Researcher: The target is a Rieske (2Fe-2S) protein from Gemmatimonadaceae: MHRATRRADGTAKYPIPAVDGATIDADNEVILVRTGGKVMAFALSCPHQRAMLKIKGGDTAFLCPKHKSEYRIDGEYIRGRATRSMDRRAITKDGRELVVDVDSVIQSDEDAAGWAAASVSV

The starting minibinder is: GKEEKKLLKEIKKVFKENKKFVDKVLKKYIKEKGKFDAEEALNQVLAALLKEGILKLSSREMDLSDETYEELLKFFKKLINQ

Predicted structure:
Amino acid sequence: MHRATRRADGTAKYPIPAVDGATIDADNEVILVRTGGKVMAFALSCPHQRAMLKIKGGDTAFLCPKHKSEYRIDGEYIRGRATRSMDRRAITKDGRELVVDVDSVIQSDEDAAGWAAASVSV
Amino acid sequence: GKEEKKLLKEIKKVFKENKKFVDKVLKKYIKEKGKFDAEEALNQVLAALLKEGILKLSSREMDLSDETYEELLKFFKKLINQ
Repeated sequence: MHRATRRADGTAKYPIPAVDGATIDADNEVILVRTGGKVMAFALSCPHQRAMLKIKGGDTAFLCPKHKSEYRIDGEYIRGRATRSMDRRAITKDGRELVVDVDSVIQSDEDAAGWAAASVSV
Repeated sequence: GKEEKKLLKEIKKVFKENKKFVDKVLKKYIKEKGKFDAEEALNQVLAALLKEGILKLSSREMDLSDETYEELLKFFKKLINQ
């Protein structure tokens, strides 16, 4: 499947979600999540072999359909072959908007501190 | 390939050198699940070693081919039954 054209400056802007949960911006390959007073952005792809993640309900928020890796709503690894958490994208708050660097990839296994910090309070 | 053989050898070395940690993770996994699944036990041990920084792999290195993963699983089964 051909990937959607990225924004000219490599960013995507979103309103702050009004309620907790996950939304997918497939064109920019972003999963945007509000939980626990924070918003974070994830790559839409599984960190293992880049299969597109599915949103699920219950204790598993995200599922990789290829090797069945499972992740919590905050992107933390639960089980499966990935053996690492979902990749985060850099996110900042600009006034009343969220700004995501759609080309950024912050890997939990290579930059745990940066991964944990890649969120904004709302 | 040749790079995957070298990687597999290094992972095996880390498992052997850290057997006490591996056993600790396995005891926790078995207690929580109540049933042993060797493949998922392997995944949990790998995840724990990576999280603690005991095993350091790039994202590409962590994406083992199915063939190399099965070889590691065979080794793991043998290691934990000793």

Modeller: Every structure and outcome here is a computed prediction, untested by experiment.

Researcher: Take E39Q+E40T+L50N. Binder E40 rests against target R79 and hydrogen-bonds to the target's G80 backbone, while E39 and L50 graze target R81 and T83, respectively.

Modeller: That mutant comes out far behind the start in the prediction, with no reliable binding pose. Losing E40's contacts may matter, but the substitutions can't be separated.

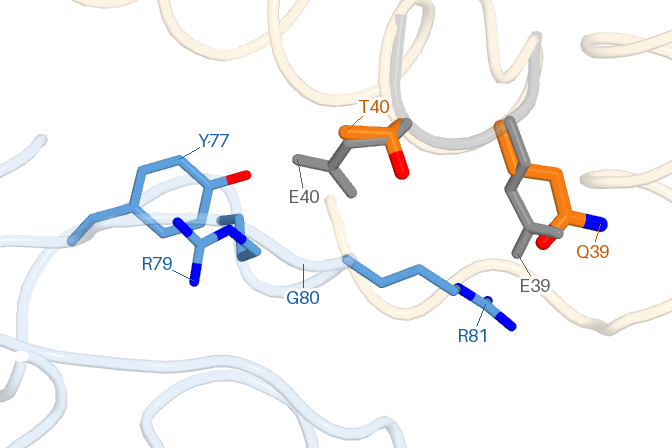
E40T+E39Q on the earlier pose, with old side chains gray, new ones orange, and target Y77, R79, G80 and R81 blue. Each close-up shows one of several predicted models, with close polar atoms joined by dashes; some don't hold up in repeat predictions, and the text doesn't count them.

Researcher: What about K33E+E40D+A48K? K33 sits near the similarly charged target R79, which E40 also touches. A48 has no lasting contact.

Modeller: It comes out ahead and becomes the best design so far. E33 and D40 both form salt bridges with target R79. Replacing repulsion with attraction probably outweighs the contacts that the binder's loop loses with target H48, R84 and Q107.

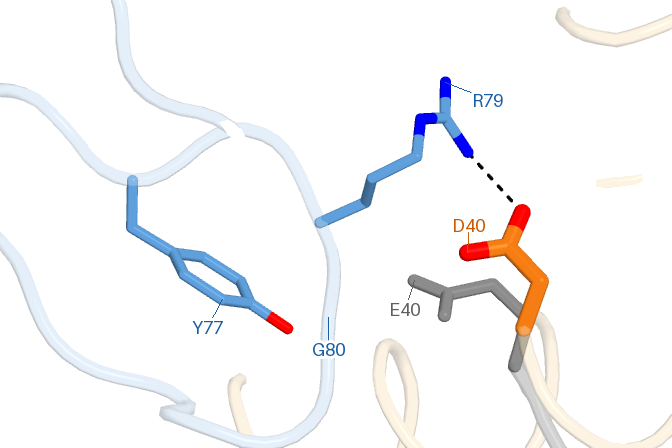
E40D beside target Y77, R79 and G80.

Researcher: From there, A47Y+S59E+Y69W? A47 nestles against target Y77 and T83, and Y69 against target R81. S59 bonds to the target's T83 backbone and touches its R84 and D109.

Modeller: The prediction puts it far behind, without a dependable pose. All three side chains grow, so crowding is plausible.

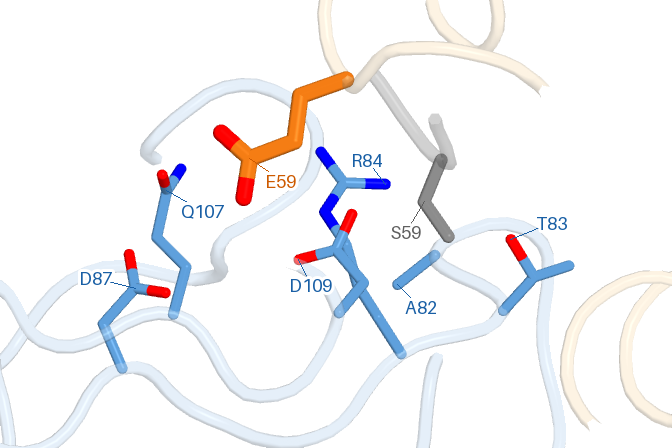
S59E on the earlier pose, near target T83, R84 and D109.

Researcher: And K2S+K24E+I30K, at first-helix positions with no steady hold on the target?

Modeller: It comes out behind. The new residues make no stable contact either, and although binder D63 now touches target Q49, the contacts don't explain the decline.

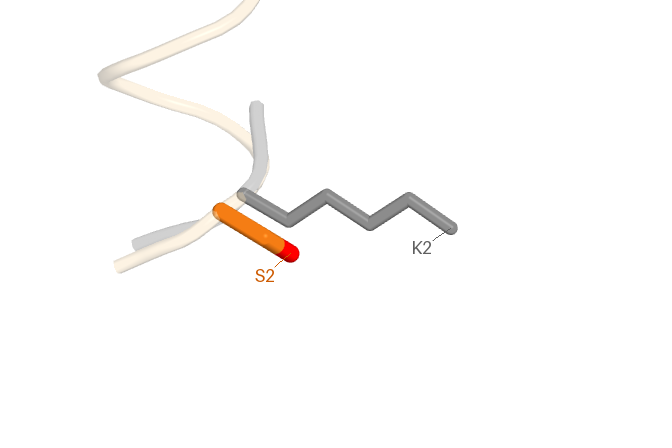
K2S, with no target residue close enough to draw.

Researcher: How does E39R+D40K+Y69L fare? D40 pairs with target R79, while E39 skims target R81 and Y69 leans on it.

Modeller: Far behind in the prediction, with no convincing placement. Positive side chains facing those target arginines probably repel them, and losing the aromatic ring may add to the cost.

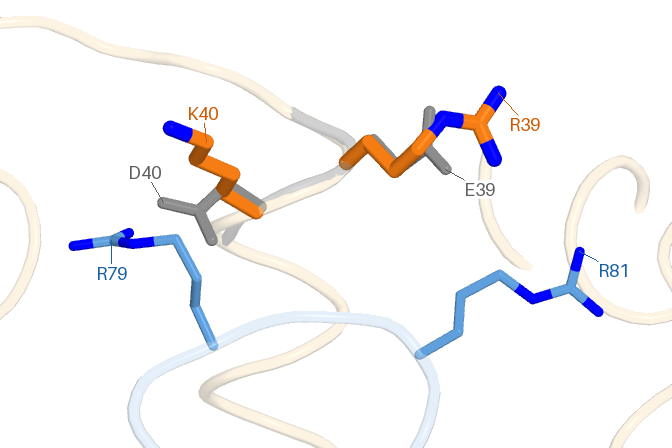
D40K+E39R on the earlier pose, beside target R79 and R81.

Researcher: Consider E33K+A47I+Y69A. E33 bridges to target R79, A47 meets target Y77 and T83, and Y69 lies against target R81.

Modeller: This comes out far behind, and its pose is uncertain. Charge repulsion, extra bulk at binder position 47 and lost packing could each contribute.

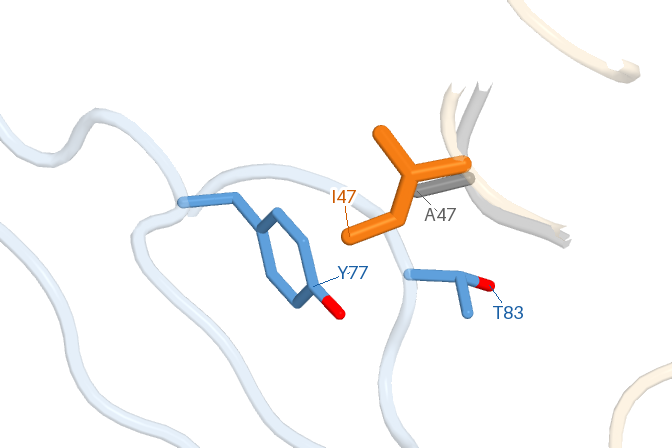
A47I on the earlier pose, beside target Y77 and T83.

Researcher: What of K2S+K24E alone, where neither original residue engages the target?

Modeller: The pair comes out behind the best design so far, with no contact change to explain why. A setback therefore doesn't require I30K.

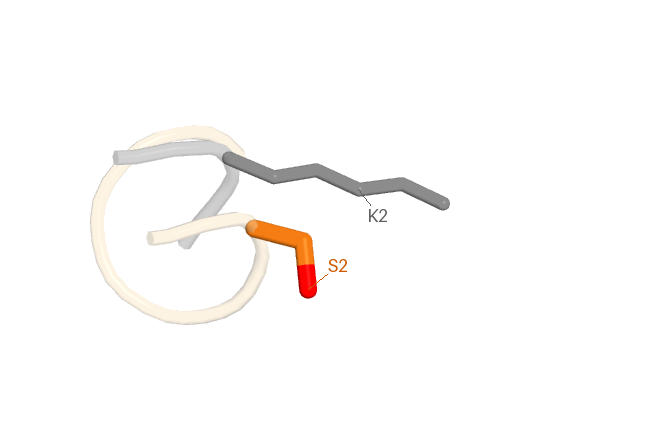
K2S, with no target residue in drawing range.

Researcher: And L50Y+L64E+D66Y? L50 brushes target T83. Target R81 has a hydrogen bond with binder L64's backbone and a salt bridge with binder D66.

Modeller: It lands far behind in the prediction, lacking a trustworthy pose. Tyrosine cannot replace D66's charge, which is one possible cause.

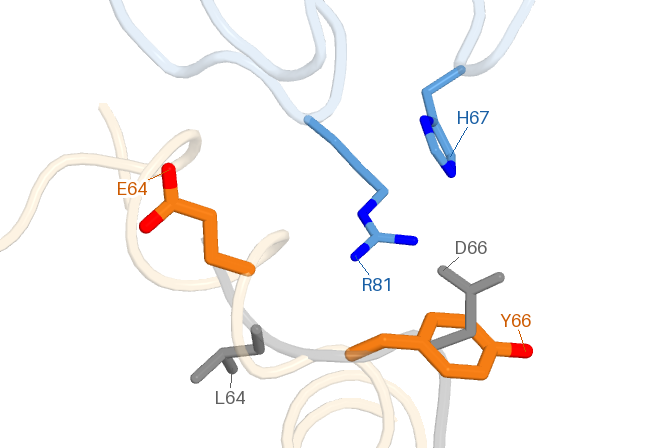
D66Y+L64E on the earlier pose, near target H67 and R81.

Researcher: In the loop, R60V+L64Y? R60 lies near the positive target R84, and L64's backbone bonds to target R81.

Modeller: That comes out behind. Y64 keeps the backbone bond, while V60 has no steady partner. Contacts appear elsewhere with target T83, R84 and Q107, but binder N43 loses target R81. Any relief from repulsion seems insufficient to offset the other changes.

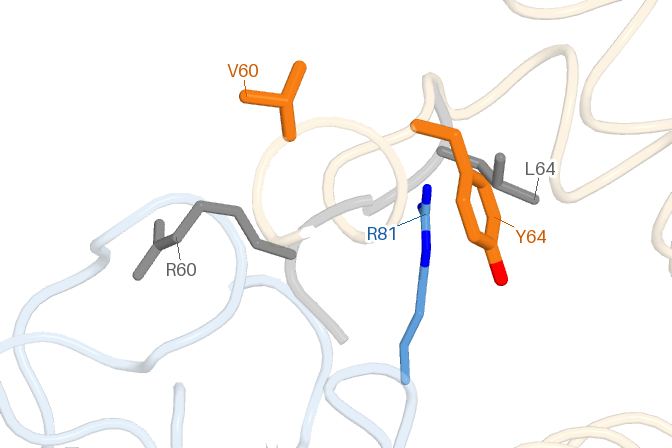
R60V+L64Y near target R81, with the old binder laid onto the new pose.

Researcher: What happens with K2S+E52D+L57G? None of those positions consistently touches the target.

Modeller: The mutant comes out ahead in the prediction, and all three substitutions carry forward. They make no lasting contacts themselves, but binder S58 now touches target D109 and hydrogen-bonds to target E110, and binder R60 pairs with target D87. Glycine's flexibility may let the loop settle differently, though L57G isn't isolated.

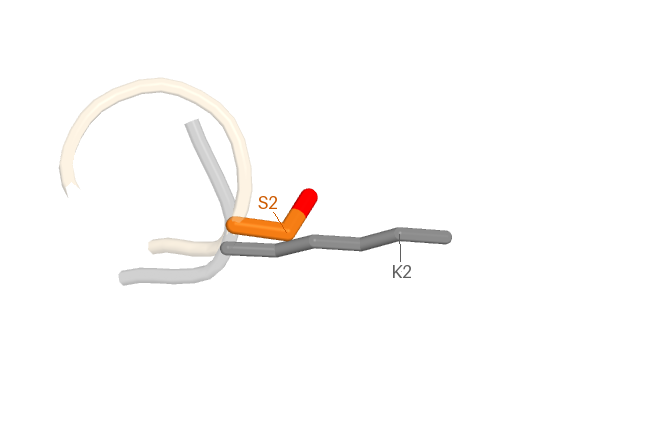
K2S, with no target residue near enough to show.

Researcher: Then K5E+L26I, both in the first helix and without stable target contacts?

Modeller: This comes out ahead, making it the best design so far. Neither new residue engages the target, although binder R60 gains packing against target E110. The contacts don't reveal how these substitutions would cause that.

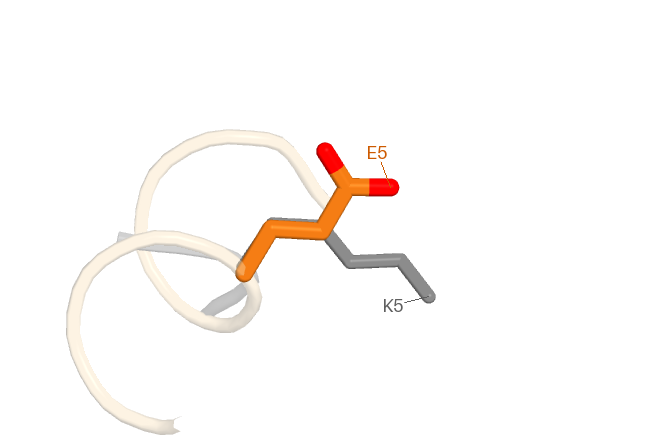
K5E, with no target residue within drawing distance.

Researcher: How about E33Y+K48A+G57L? Only E33 has a steady partner, through its salt bridge to target R79.

Modeller: It falls far behind in the prediction. Y33 touches and hydrogen-bonds to target R79 but offers no charge, and binder S58 loses target D109 and E110. Both the missing salt bridge and a less flexible loop could be responsible.

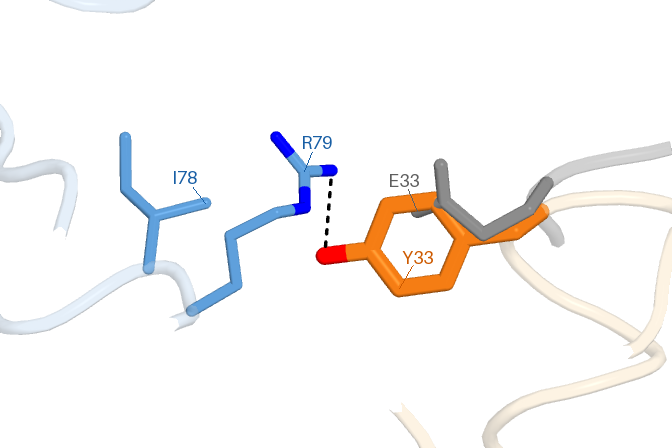
E33Y beside target I78 and R79.

Researcher: And E39D+D40E+S58K? E39 grazes target R81, D40 bridges to target R79, and S58 touches target D109 and bonds to target E110.

Modeller: That one comes out behind. D39 has no stable contact, E40 trades the salt bridge for a bond to the target's G80 backbone, and K58 touches both target acids without the hydrogen bond. Geometry may matter as much as charge here.

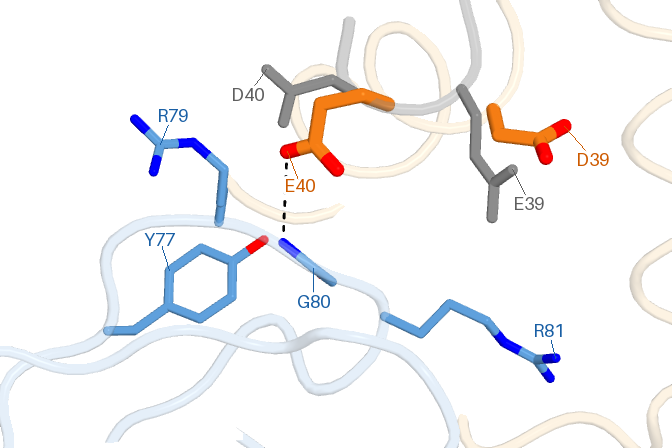
D40E+E39D near target Y77, R79, G80 and R81.

Researcher: What about S58T+R60G? S58 bonds to target E110. R60, though near the target's positive R50 and R84, now forms salt bridges with its D109 and E110 and lies against its Q107.

Modeller: The prediction leaves it far behind. T58 keeps the packing but loses the hydrogen bond, G60 merely brushes target R84, and binder S59's bonds rearrange. Losing the arginine's salt bridges is a likely contributor.

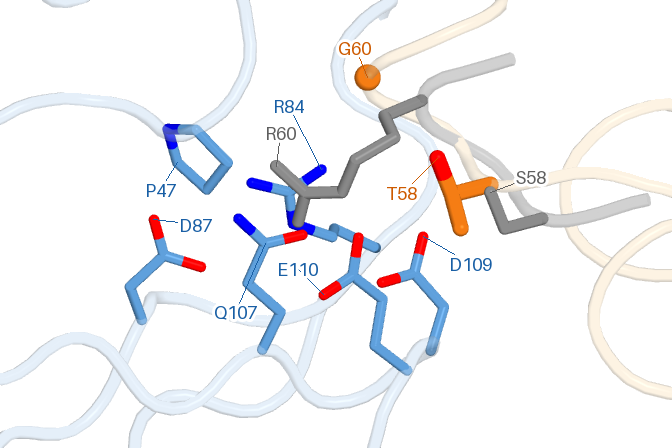
R60G+S58T near target R84, Q107, D109 and E110.

Researcher: Take N43L+S58Q. N43 sits against target G80 and R81, and S58 against target D109, with its bond to target E110.

Modeller: It comes out far behind. L43 keeps the same neighbours and Q58 touches both acids, but the hydrogen bond goes. Binder A47 also loses target Y77, and binder R60 its packing on target E110, suggesting a poorer fit along both helix and loop.

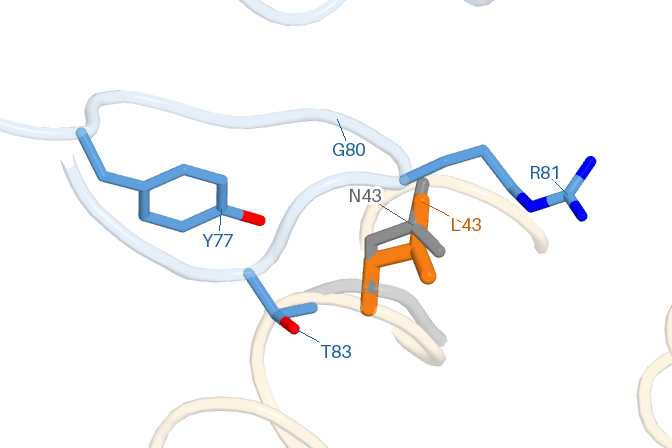
N43L among target Y77, G80, R81 and T83.

Researcher: And D40E+R60S+L64K? D40 pairs with target R79, R60 with target D109 and E110, and L64's backbone with target R81.

Modeller: Far behind in the prediction. E40 again exchanges its salt bridge for the target's G80 backbone, S60 and K64 have no steady contacts, and binder S59 loses its bonds to the backbone of target A82 and T83. The loop appears to come loose.

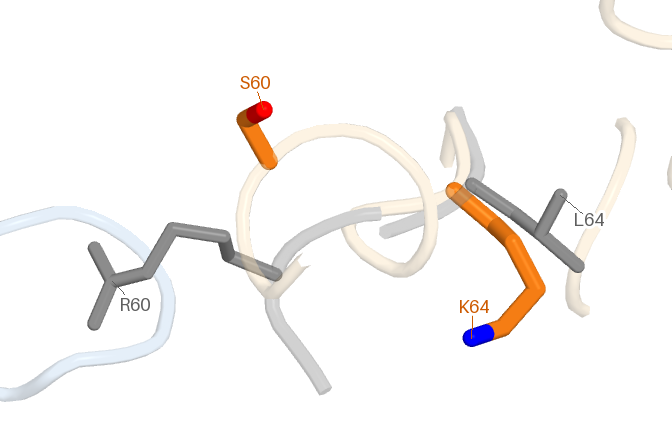
R60S+L64K, with the old binder laid onto the new pose and no target residue close enough to draw.

Researcher: What does S59D+D63Q+S65K do? S59 hydrogen-bonds to target A82, T83, R84 and D109. D63 touches target H48 and bridges to target R84, while S65 skims target R81.

Modeller: This mutant comes out far behind. D59 disengages, Q63 bonds to the backbone of target P47 and H48 but loses the salt bridge, and K65 remains peripheral. Binder S58 loses its contacts too. An aspartate beside target D109 may be repelled, unsettling the loop.

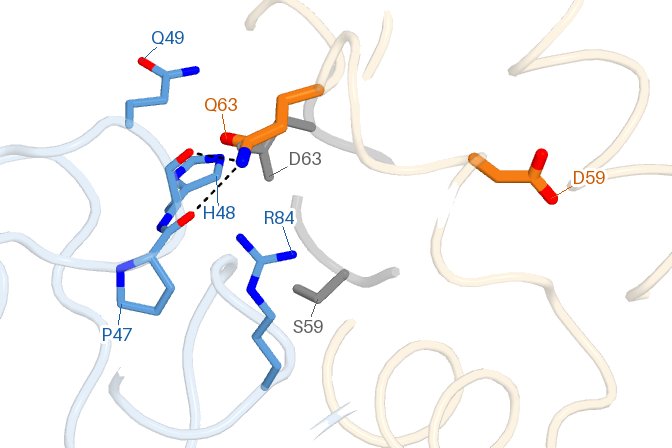
S59D+D63Q near target P47, H48, Q49 and R84, with the old binder laid onto the new pose.

Researcher: How about E33K+E39D+S59A? E33 pairs with target R79, E39 brushes target R81, and S59 holds that hydrogen-bond network.

Modeller: In the prediction it ends up far behind. K33 puts a positive charge beside target R79, and D39 makes no lasting contact. A59 retains its packing and its backbone bond to target D109, but has no hydroxyl for the other bonds. Repulsion and lost hydrogen bonds probably both count.

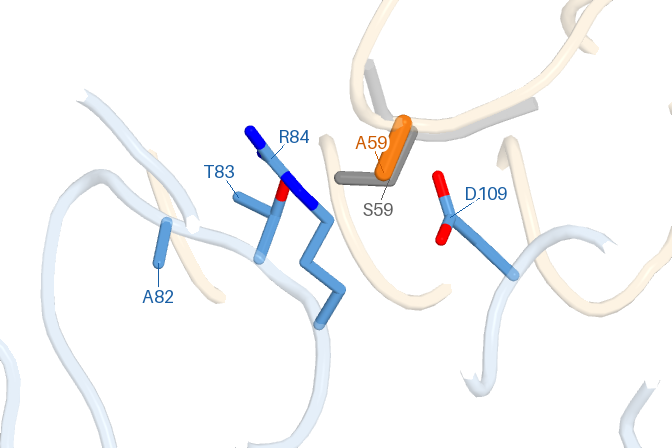
S59A beside target A82, T83, R84 and D109.

Researcher: And E39A+S58M+S59V? E39 grazes target R81, while the serines bond to the target's A82 to R84 stretch, D109 and E110.

Modeller: It comes out far behind, with no reliable pose. Larger, nonpolar side chains plausibly suit this polar patch poorly.

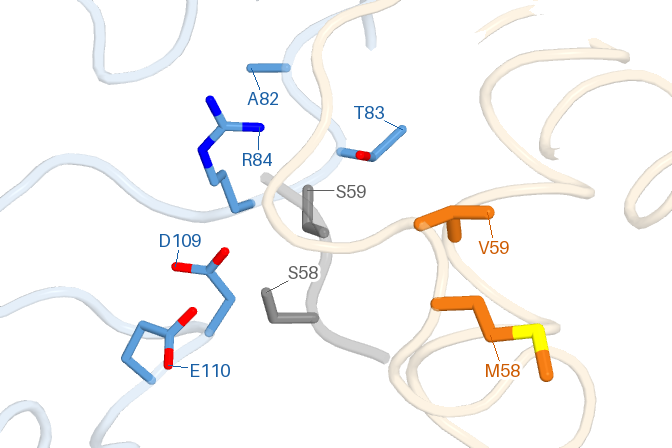
S59V+S58M on the earlier pose, near target A82, T83, R84, D109 and E110.

Researcher: Which design is best overall?

Modeller: The one carrying K2S+K5E+L26I+K33E+E40D+A48K+E52D+L57G, which comes out far ahead of the start, with a confidently predicted interface: GSEEEKLLKEIKKVFKENKKFVDKVIKKYIKEEGKFDAEDALNQVLAKLLKDGILKGSSREMDLSDETYEELLKFFKKLINQ

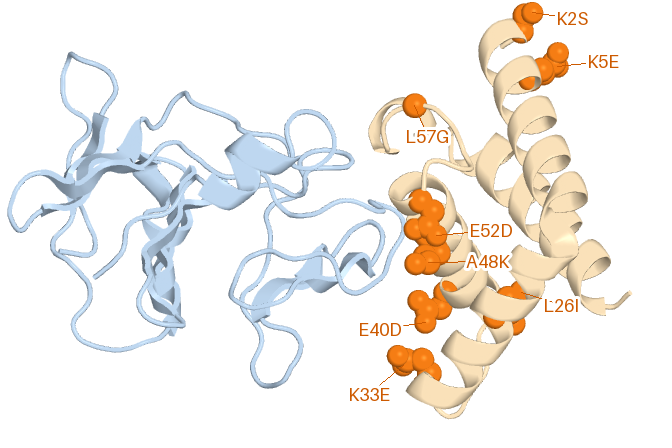
The final complex, with the target pale blue, the binder pale orange, and side chains that differ from the start as orange spheres.

Researcher: What does this target want from a binder?

Modeller: The predictions favor acids facing its loop arginines: binder E33 and D40 at target R79, D66 at target R81, and D63 at target R84. In the binder's second helix, they favor N43 against target G80 and R81, Q44 bonding to the target's I78 backbone, and a small A47 against target Y77 and T83. The binder's L64 backbone and aromatic Y69 also hold target R81.

In the binder's loop, they favor small hydrogen-bonding serines at 58 and 59 and an arginine at 60 reaching target D109 and E110, perhaps helped by a flexible G57. They disfavor mutants that put positive charge beside target R79, add bulk at binder position 47, or replace those serines or R60. Since the substitutions come in groups, each single-position preference remains an inference.